Designing a minibinder against an EthD domain-containing protein

The target is an EthD domain-containing protein from the Terrabacteria group.

Target sequence: MIKYIALYRKPADAEAFDEAYFASHLPIAAKTPGLLRAEVAKVSRVFVPGFLGEQEPHLVAEMYFESEQALKAAFASPEWQAAGANLTEIGGMDLVAMFAAEVVEG

Starting binder: SLEVIKNALKIEIKVLEEQGNEDKKEILEELLEFIETNDKIDEVKDFIKYLLNHYVDDDPESLKKLKSPIFLRNFFAMLLFYLDADDDDDDDDQ

Predicted complex (target, then binder):
Amino acid sequence: MIKYIALYRKPADAEAFDEAYFASHLPIAAKTPGLLRAEVAKVSRVFVPGFLGEQEPHLVAEMYFESEQALKAAFASPEWQAAGANLTEIGGMDLVAMFAAEVVEG
Amino acid sequence: SLEVIKNALKIEIKVLEEQGNEDKKEILEELLEFIETNDKIDEVKDFIKYLLNHYVDDDPESLKKLKSPIFLRNFFAMLLFYLDADDDDDDDDQ
């Protein structure tokens, strides 16, 4: 199982960004083919300020896929492209750090 | 395929145009034009890397860089990931 992780830096207007994210971006991204589940959390505390760079983390999205191949197919989908365009529209593409991680059950 | 990349570019260009973000839009248009005249995946990947180096490199001169280079790094990284998966996963065959 693979998860795509989007870590968003703090936006200039956090309330406006969060409203747009939950009202428009997340519903669009939820249509992505192969998506098993999505978990979104607002960062409540940064224990070591500055460790991740000058801009602090604000919001974390985790999107689960069965495999890396499923993630690749998702990236190729029109639904993912629409989610990416919406993310640009709300300013998130200027904020996000993206990576994929293999889920290790323990 | 390159058609997926072209579609992603067209959608993003439209959003950037509506936002009045001409600098980012023009860079994406350069890539789209290259793909329309060059259909070799390796050359497209090299051109994406060229554009990143040219517009977003470590050069200390801010006038050569986008005001917010994070967009270009993120969007092009997603394109490269898709293209690498189509091309570079042959290691498993060896």

All structures here are computed, and every verdict on binding is a prediction from the modeled interface, not a measurement.

The first variant gives the binder leucine in place of Phe81 and glycine in place of Ala85. It underperforms the starting design in silico. Both old residues pack against target Lys72, whereas the leucine reaches only target Phe75 and the glycine just grazes the lysine. Smaller residues seem to leave this patch poorly covered, so the start remains the reference, the best design so far.

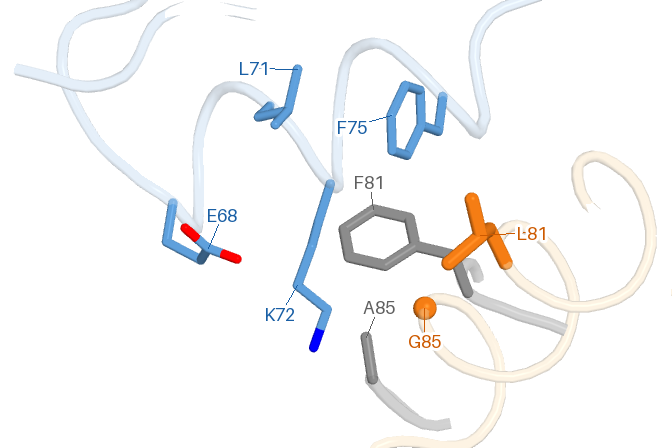
Leucine in place of Phe81 and glycine in place of Ala85 near target Leu71, Lys72 and Phe75, with old side chains gray, new ones orange and target residues blue. In every panel, a dashed line is a polar contact in that particular model; some don't hold up in repeat predictions, and the text doesn't count them.

Next come leucine in place of Ile11, arginine in place of Asn21 and glycine in place of Pro60. This variant outperforms the reference in silico and replaces it. Leu11 rests against target Gln81, which isoleucine only brushes. Arg21, on a loop, gains a salt bridge to target Asp94 as binder Lys24 loses its own, and position 60 makes no lasting contact. Either new interaction could explain the gain.

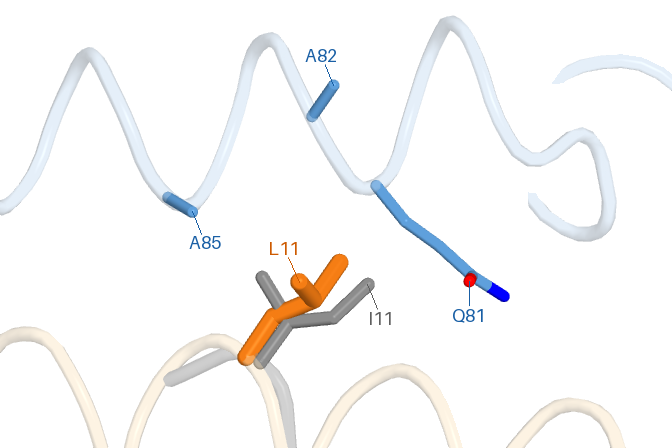
Leucine in place of Ile11, with target Gln81, Ala82 and Ala85.

With asparagine in place of Glu12, lysine in place of Leu63 and arginine in place of Leu66, the design outperforms the reference in silico, and all three swaps carry forward. Asn12 keeps the hydrogen bond to target Thr88 but loses glutamate's contacts with target Ala85, and the two loop positions stay off the interface. Contacts don't explain the gain, though a more positive binder may suit the target's nearby acidic residues.

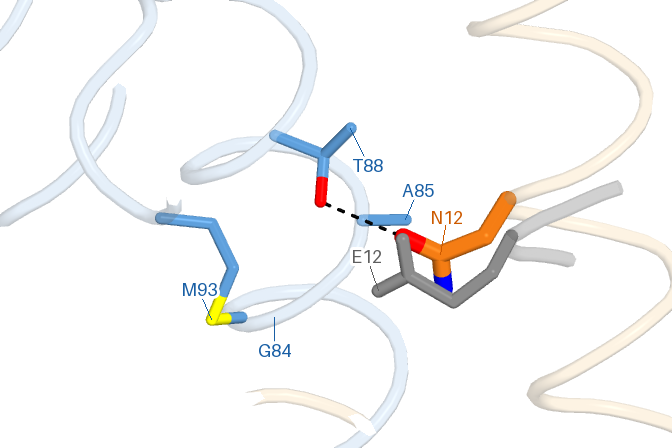
Asparagine in place of Glu12, with target Gly84, Ala85 and Thr88.

Serine in place of Leu11 and alanine in place of Val15 make a variant that underperforms badly in silico. Serine loses the packing on target Gln81, and alanine keeps target Glu89 but no longer reaches Thr88. The binder's first helix probably needs more nonpolar bulk to sit against this target helix.

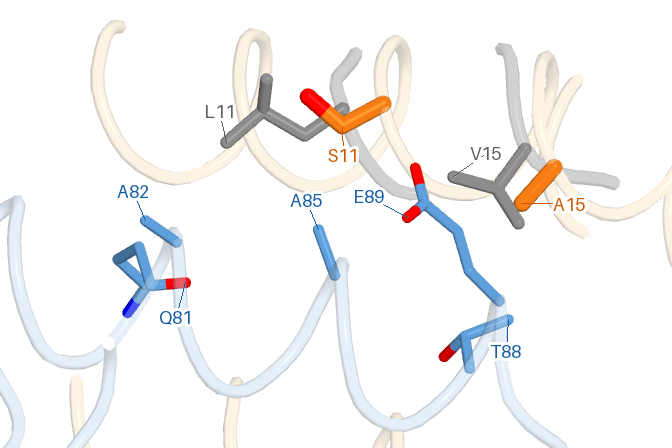
Serine in place of Leu11 and alanine in place of Val15, with target Gln81, Ala85, Thr88 and Glu89.

Another variant has isoleucine in place of Val15, tyrosine in place of Leu16 and methionine in place of Asn74. In silico it underperforms by a wide margin. It has no reliable pose, so its contacts are unknown. In the reference, Asn74 on the fourth helix hydrogen-bonds to the backbone of target Met93 and Val96, which methionine's side chain cannot mimic.

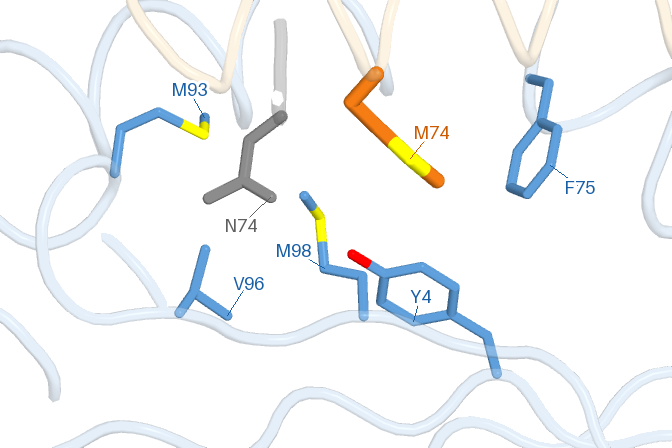
Methionine in place of Asn74, with target Met93, Val96 and Met98.

Combining phenylalanine in place of Leu16, methionine in place of Asn74 and leucine in place of Met78 gives a design that heavily underperforms in silico. Phe16 gains packing on target Thr88, but Met74 loses both backbone hydrogen bonds. Leu78 keeps only target Met98, where methionine also reaches target Phe75 and Trp80. The lost bonds and reduced reach are both plausible causes.

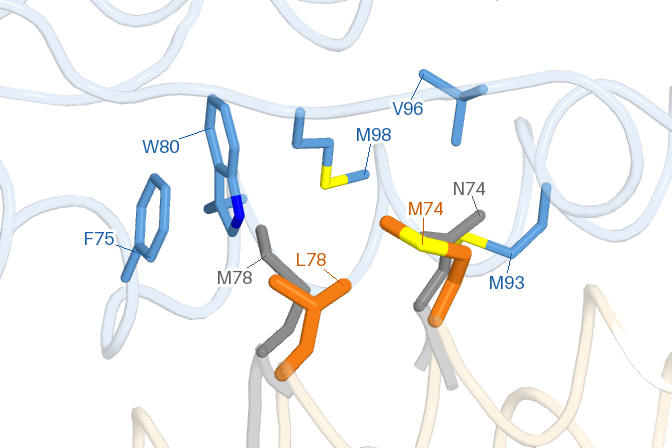
Methionine in place of Asn74 and leucine in place of Met78, with target Phe75, Trp80, Met93, Val96 and Met98.

Now take aspartate in place of Leu11, serine in place of Asn12 and glutamate in place of Phe81. The result greatly underperforms in silico. Asp11 lets go of target Gln81, and Ser12 loses the hydrogen bond to target Thr88. Glu81 retains only Phe75 from the target's Leu71, Lys72 and Phe75 patch, a largely greasy surface that likely suits a ring better than a carboxylate.

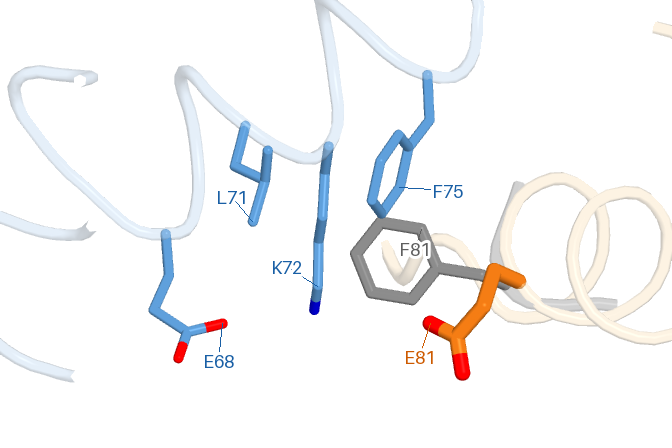
Glutamate in place of Phe81, with target Glu68, Leu71, Lys72 and Phe75.

A variant with tryptophan in place of Asn12, tyrosine in place of Gln19 and glutamine in place of Phe81 underperforms severely in silico. No trustworthy pose emerges. Large rings replace the residues that hydrogen-bond to target Thr88 and the Glu89 backbone, while the ring at 81 disappears, and any of these could be responsible.

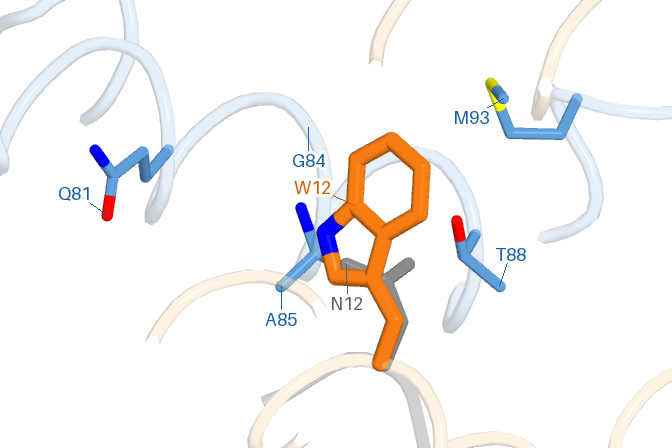
Tryptophan in place of Asn12, with target Gly84, Ala85 and Thr88.

The next swaps are methionine in place of Leu11, tryptophan in place of Phe71 and valine in place of Phe81. Together they underperform sharply in silico. Met11 extends its packing from target Gln81 to Ala82 and Ala85, but Trp71 trades target Thr88 for Asp94, and Val81 loses target Leu71 and Lys72. The shift at 71 or the shrinkage at 81 may outweigh whatever methionine adds.

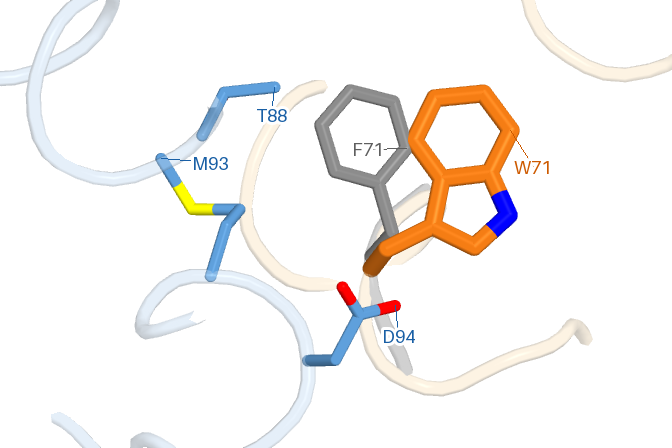
Tryptophan in place of Phe71, with target Thr88, Met93 and Asp94.

Putting tryptophan in place of Phe81 and threonine in place of Ala85 yields a variant that outperforms in silico and becomes the reference. Trp81 keeps phenylalanine's packing on target Leu71, Lys72 and Phe75, and adds a hydrogen bond to target Glu68 and a backbone one with Lys72. Thr85 loses alanine's contact with that lysine. The indole, offering both a broad face and an NH donor, is the likelier contributor, though it isn't tested alone.

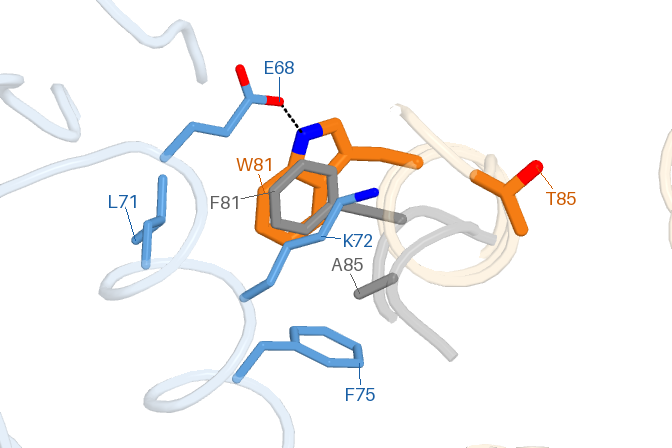
Tryptophan in place of Phe81 and threonine in place of Ala85, with target Glu68, Leu71, Lys72 and Phe75.

With isoleucine in place of Val15, phenylalanine in place of Gln19 and arginine in place of Met78, the binder underperforms by a long way in silico. Ile15 loses target Thr88, and Phe19 packs on target Glu89 without glutamine's hydrogen bond. Arg78 gives up target Tyr4 and Phe75 and lies against target Trp80, Met93 and Met98, where burying a charge is probably costly.

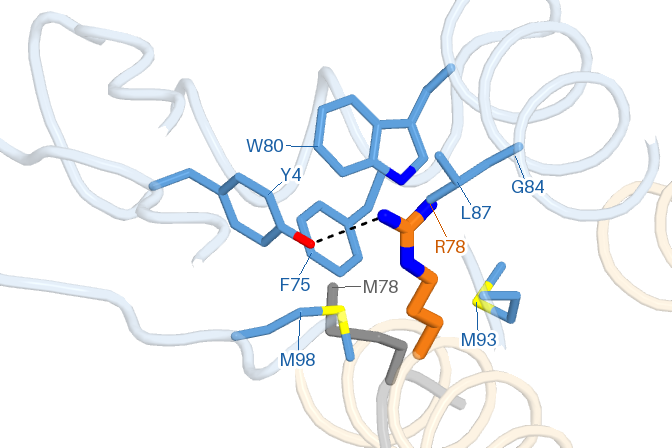
Arginine in place of Met78, with target Tyr4, Phe75, Trp80, Met93 and Met98.

Lysine in place of Asp58, threonine in place of Ile70 and phenylalanine in place of Trp81 together underperform in silico. Position 58 stays clear of the target, and Thr70 packs on target Asp94 as isoleucine does. Phe81 loses both of tryptophan's hydrogen bonds and its contact with target Leu71, making it the main suspect.

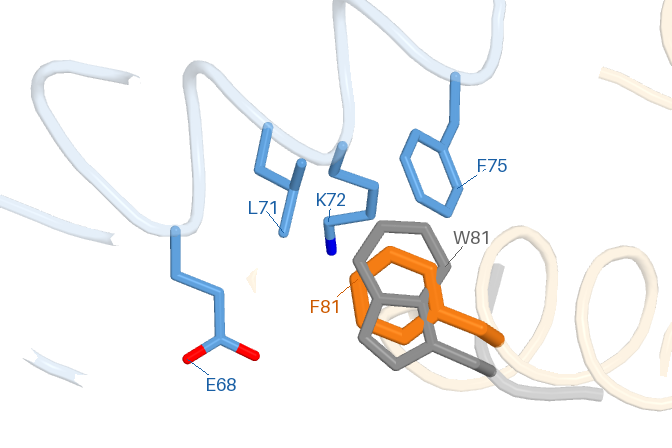
Phenylalanine in place of Trp81, with target Glu68, Leu71, Lys72 and Phe75.

A variant with just threonine in place of Ile70 and phenylalanine in place of Trp81 also underperforms in silico. The same contacts vanish at 81, and binder Val4, Ala8 and Val15 each lose a contact, as they do in the previous variant. The lysine at 58 is therefore not needed for the decline.

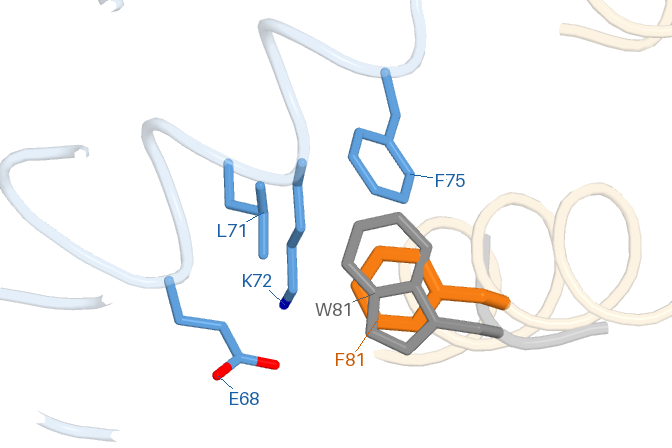
Phenylalanine in place of Trp81, beside target Glu68, Leu71, Lys72 and Phe75.

Try lysine in place of Glu17, threonine in place of Ile70 and asparagine in place of Asp89, and the design roughly ties in silico, leaving the reference unchanged. Binder positions 17 and 89 are off the interface, while Thr70 leaves target Asp94 and only skims Met93. Since threonine is tolerated here, the two preceding declines probably come from losing Trp81.

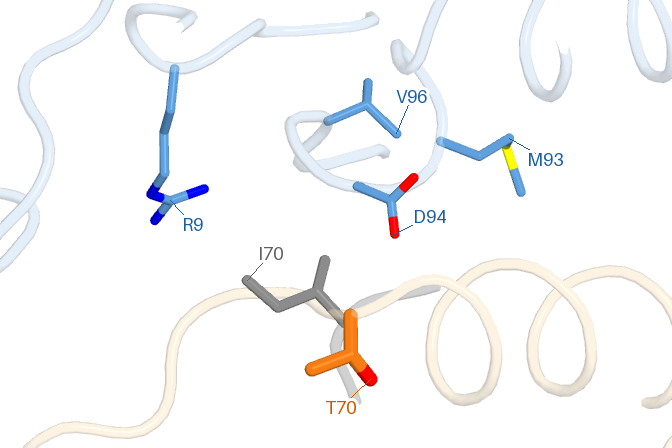
Threonine in place of Ile70, with target Met93, Asp94 and Val96.

Lysine in place of Glu17 with alanine in place of Asp86 comes out about level in silico and is not kept. Position 17 again has no steady partner, and alanine drops only a glancing contact with target Lys72. Making the binder more positive evidently doesn't help everywhere.

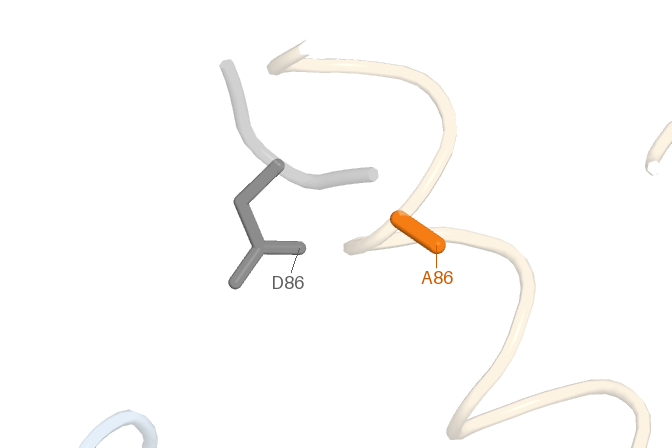
Alanine in place of Asp86, with the old binder overlaid on the new pose and no target residue near enough to draw.

Histidine in place of Asn12, asparagine in place of Gln19 and arginine in place of binder Phe75 produce a variant that underperforms drastically in silico. His12 packs on target Gly84 and Ala85 but loses the Thr88 hydrogen bond, and the shorter Asn19 touches target Glu89 without bonding to its backbone. Arg75 hardly meets target Met93, on which phenylalanine packs. Polar and nonpolar losses may both matter.

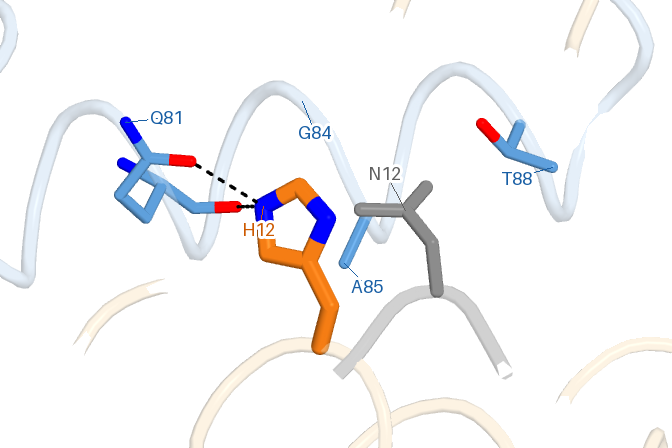
Histidine in place of Asn12, with target Gly84, Ala85 and Thr88.

A design with tyrosine in place of Phe71, phenylalanine in place of Asn74 and tyrosine in place of Asp86 strongly underperforms in silico. Its pose is too uncertain to read. Phenylalanine cannot supply Asn74's hydrogen bonds, and added bulk at 71 and 74 could crowd target Met93.

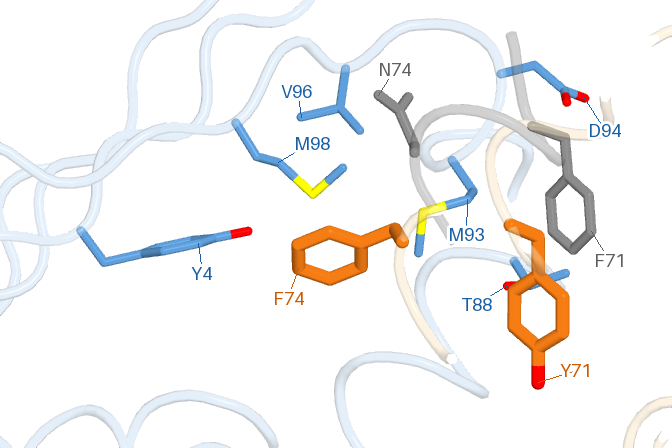
Phenylalanine in place of Asn74 and tyrosine in place of Phe71, with target Thr88, Met93, Val96 and Met98.

The best design overall is the variant that introduces Trp81 and Thr85, and it also carries Leu11, Asn12, Arg21, Gly60, Lys63 and Arg66. It far outperforms the start in silico, with a confidently predicted interface.

Final binder: SLEVIKNALKLNIKVLEEQGREDKKEILEELLEFIETNDKIDEVKDFIKYLLNHYVDDDGESKKKRKSPIFLRNFFAMLLWYLDTDDDDDDDDQ

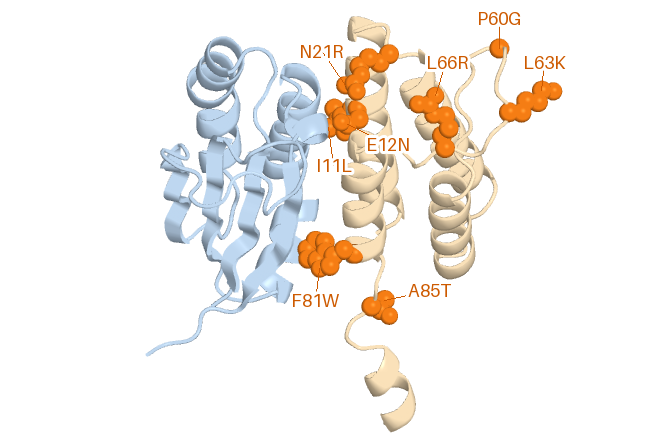
The whole final complex, with the target pale blue, the binder pale orange and side chains that differ from the start as orange spheres.

The predictions favor a binder that grips this target with its first and fourth helices, though grouped swaps leave individual roles inferred. On the fourth, they favor tryptophan at 81 to cover target Leu71, Lys72 and Phe75 and bond to Glu68, and flexible, nonpolar methionine at 78 against target Tyr4, Phe75 and Met98. Phenylalanines at 71 and 75 pack on target Met93, and asparagine at 74 bonds to the backbone of target Met93 and Val96.

On the first helix, they favor medium nonpolar residues, Leu11 and Val15, along the target's Gln81 to Glu89 stretch, with the amides of Asn12 and Gln19 bonding to target Thr88 and the Glu89 backbone. Arg21 supplies a positive partner for target Asp94, while binder positions 17, 70, 86 and 89 look tolerant. The predictions argue against smaller residues at 11, 15 or 81, charges at 11, 75, 78 or 81, larger rings at 71, and bulky replacements for the hydrogen-bonding side chains at 12, 19 and 74.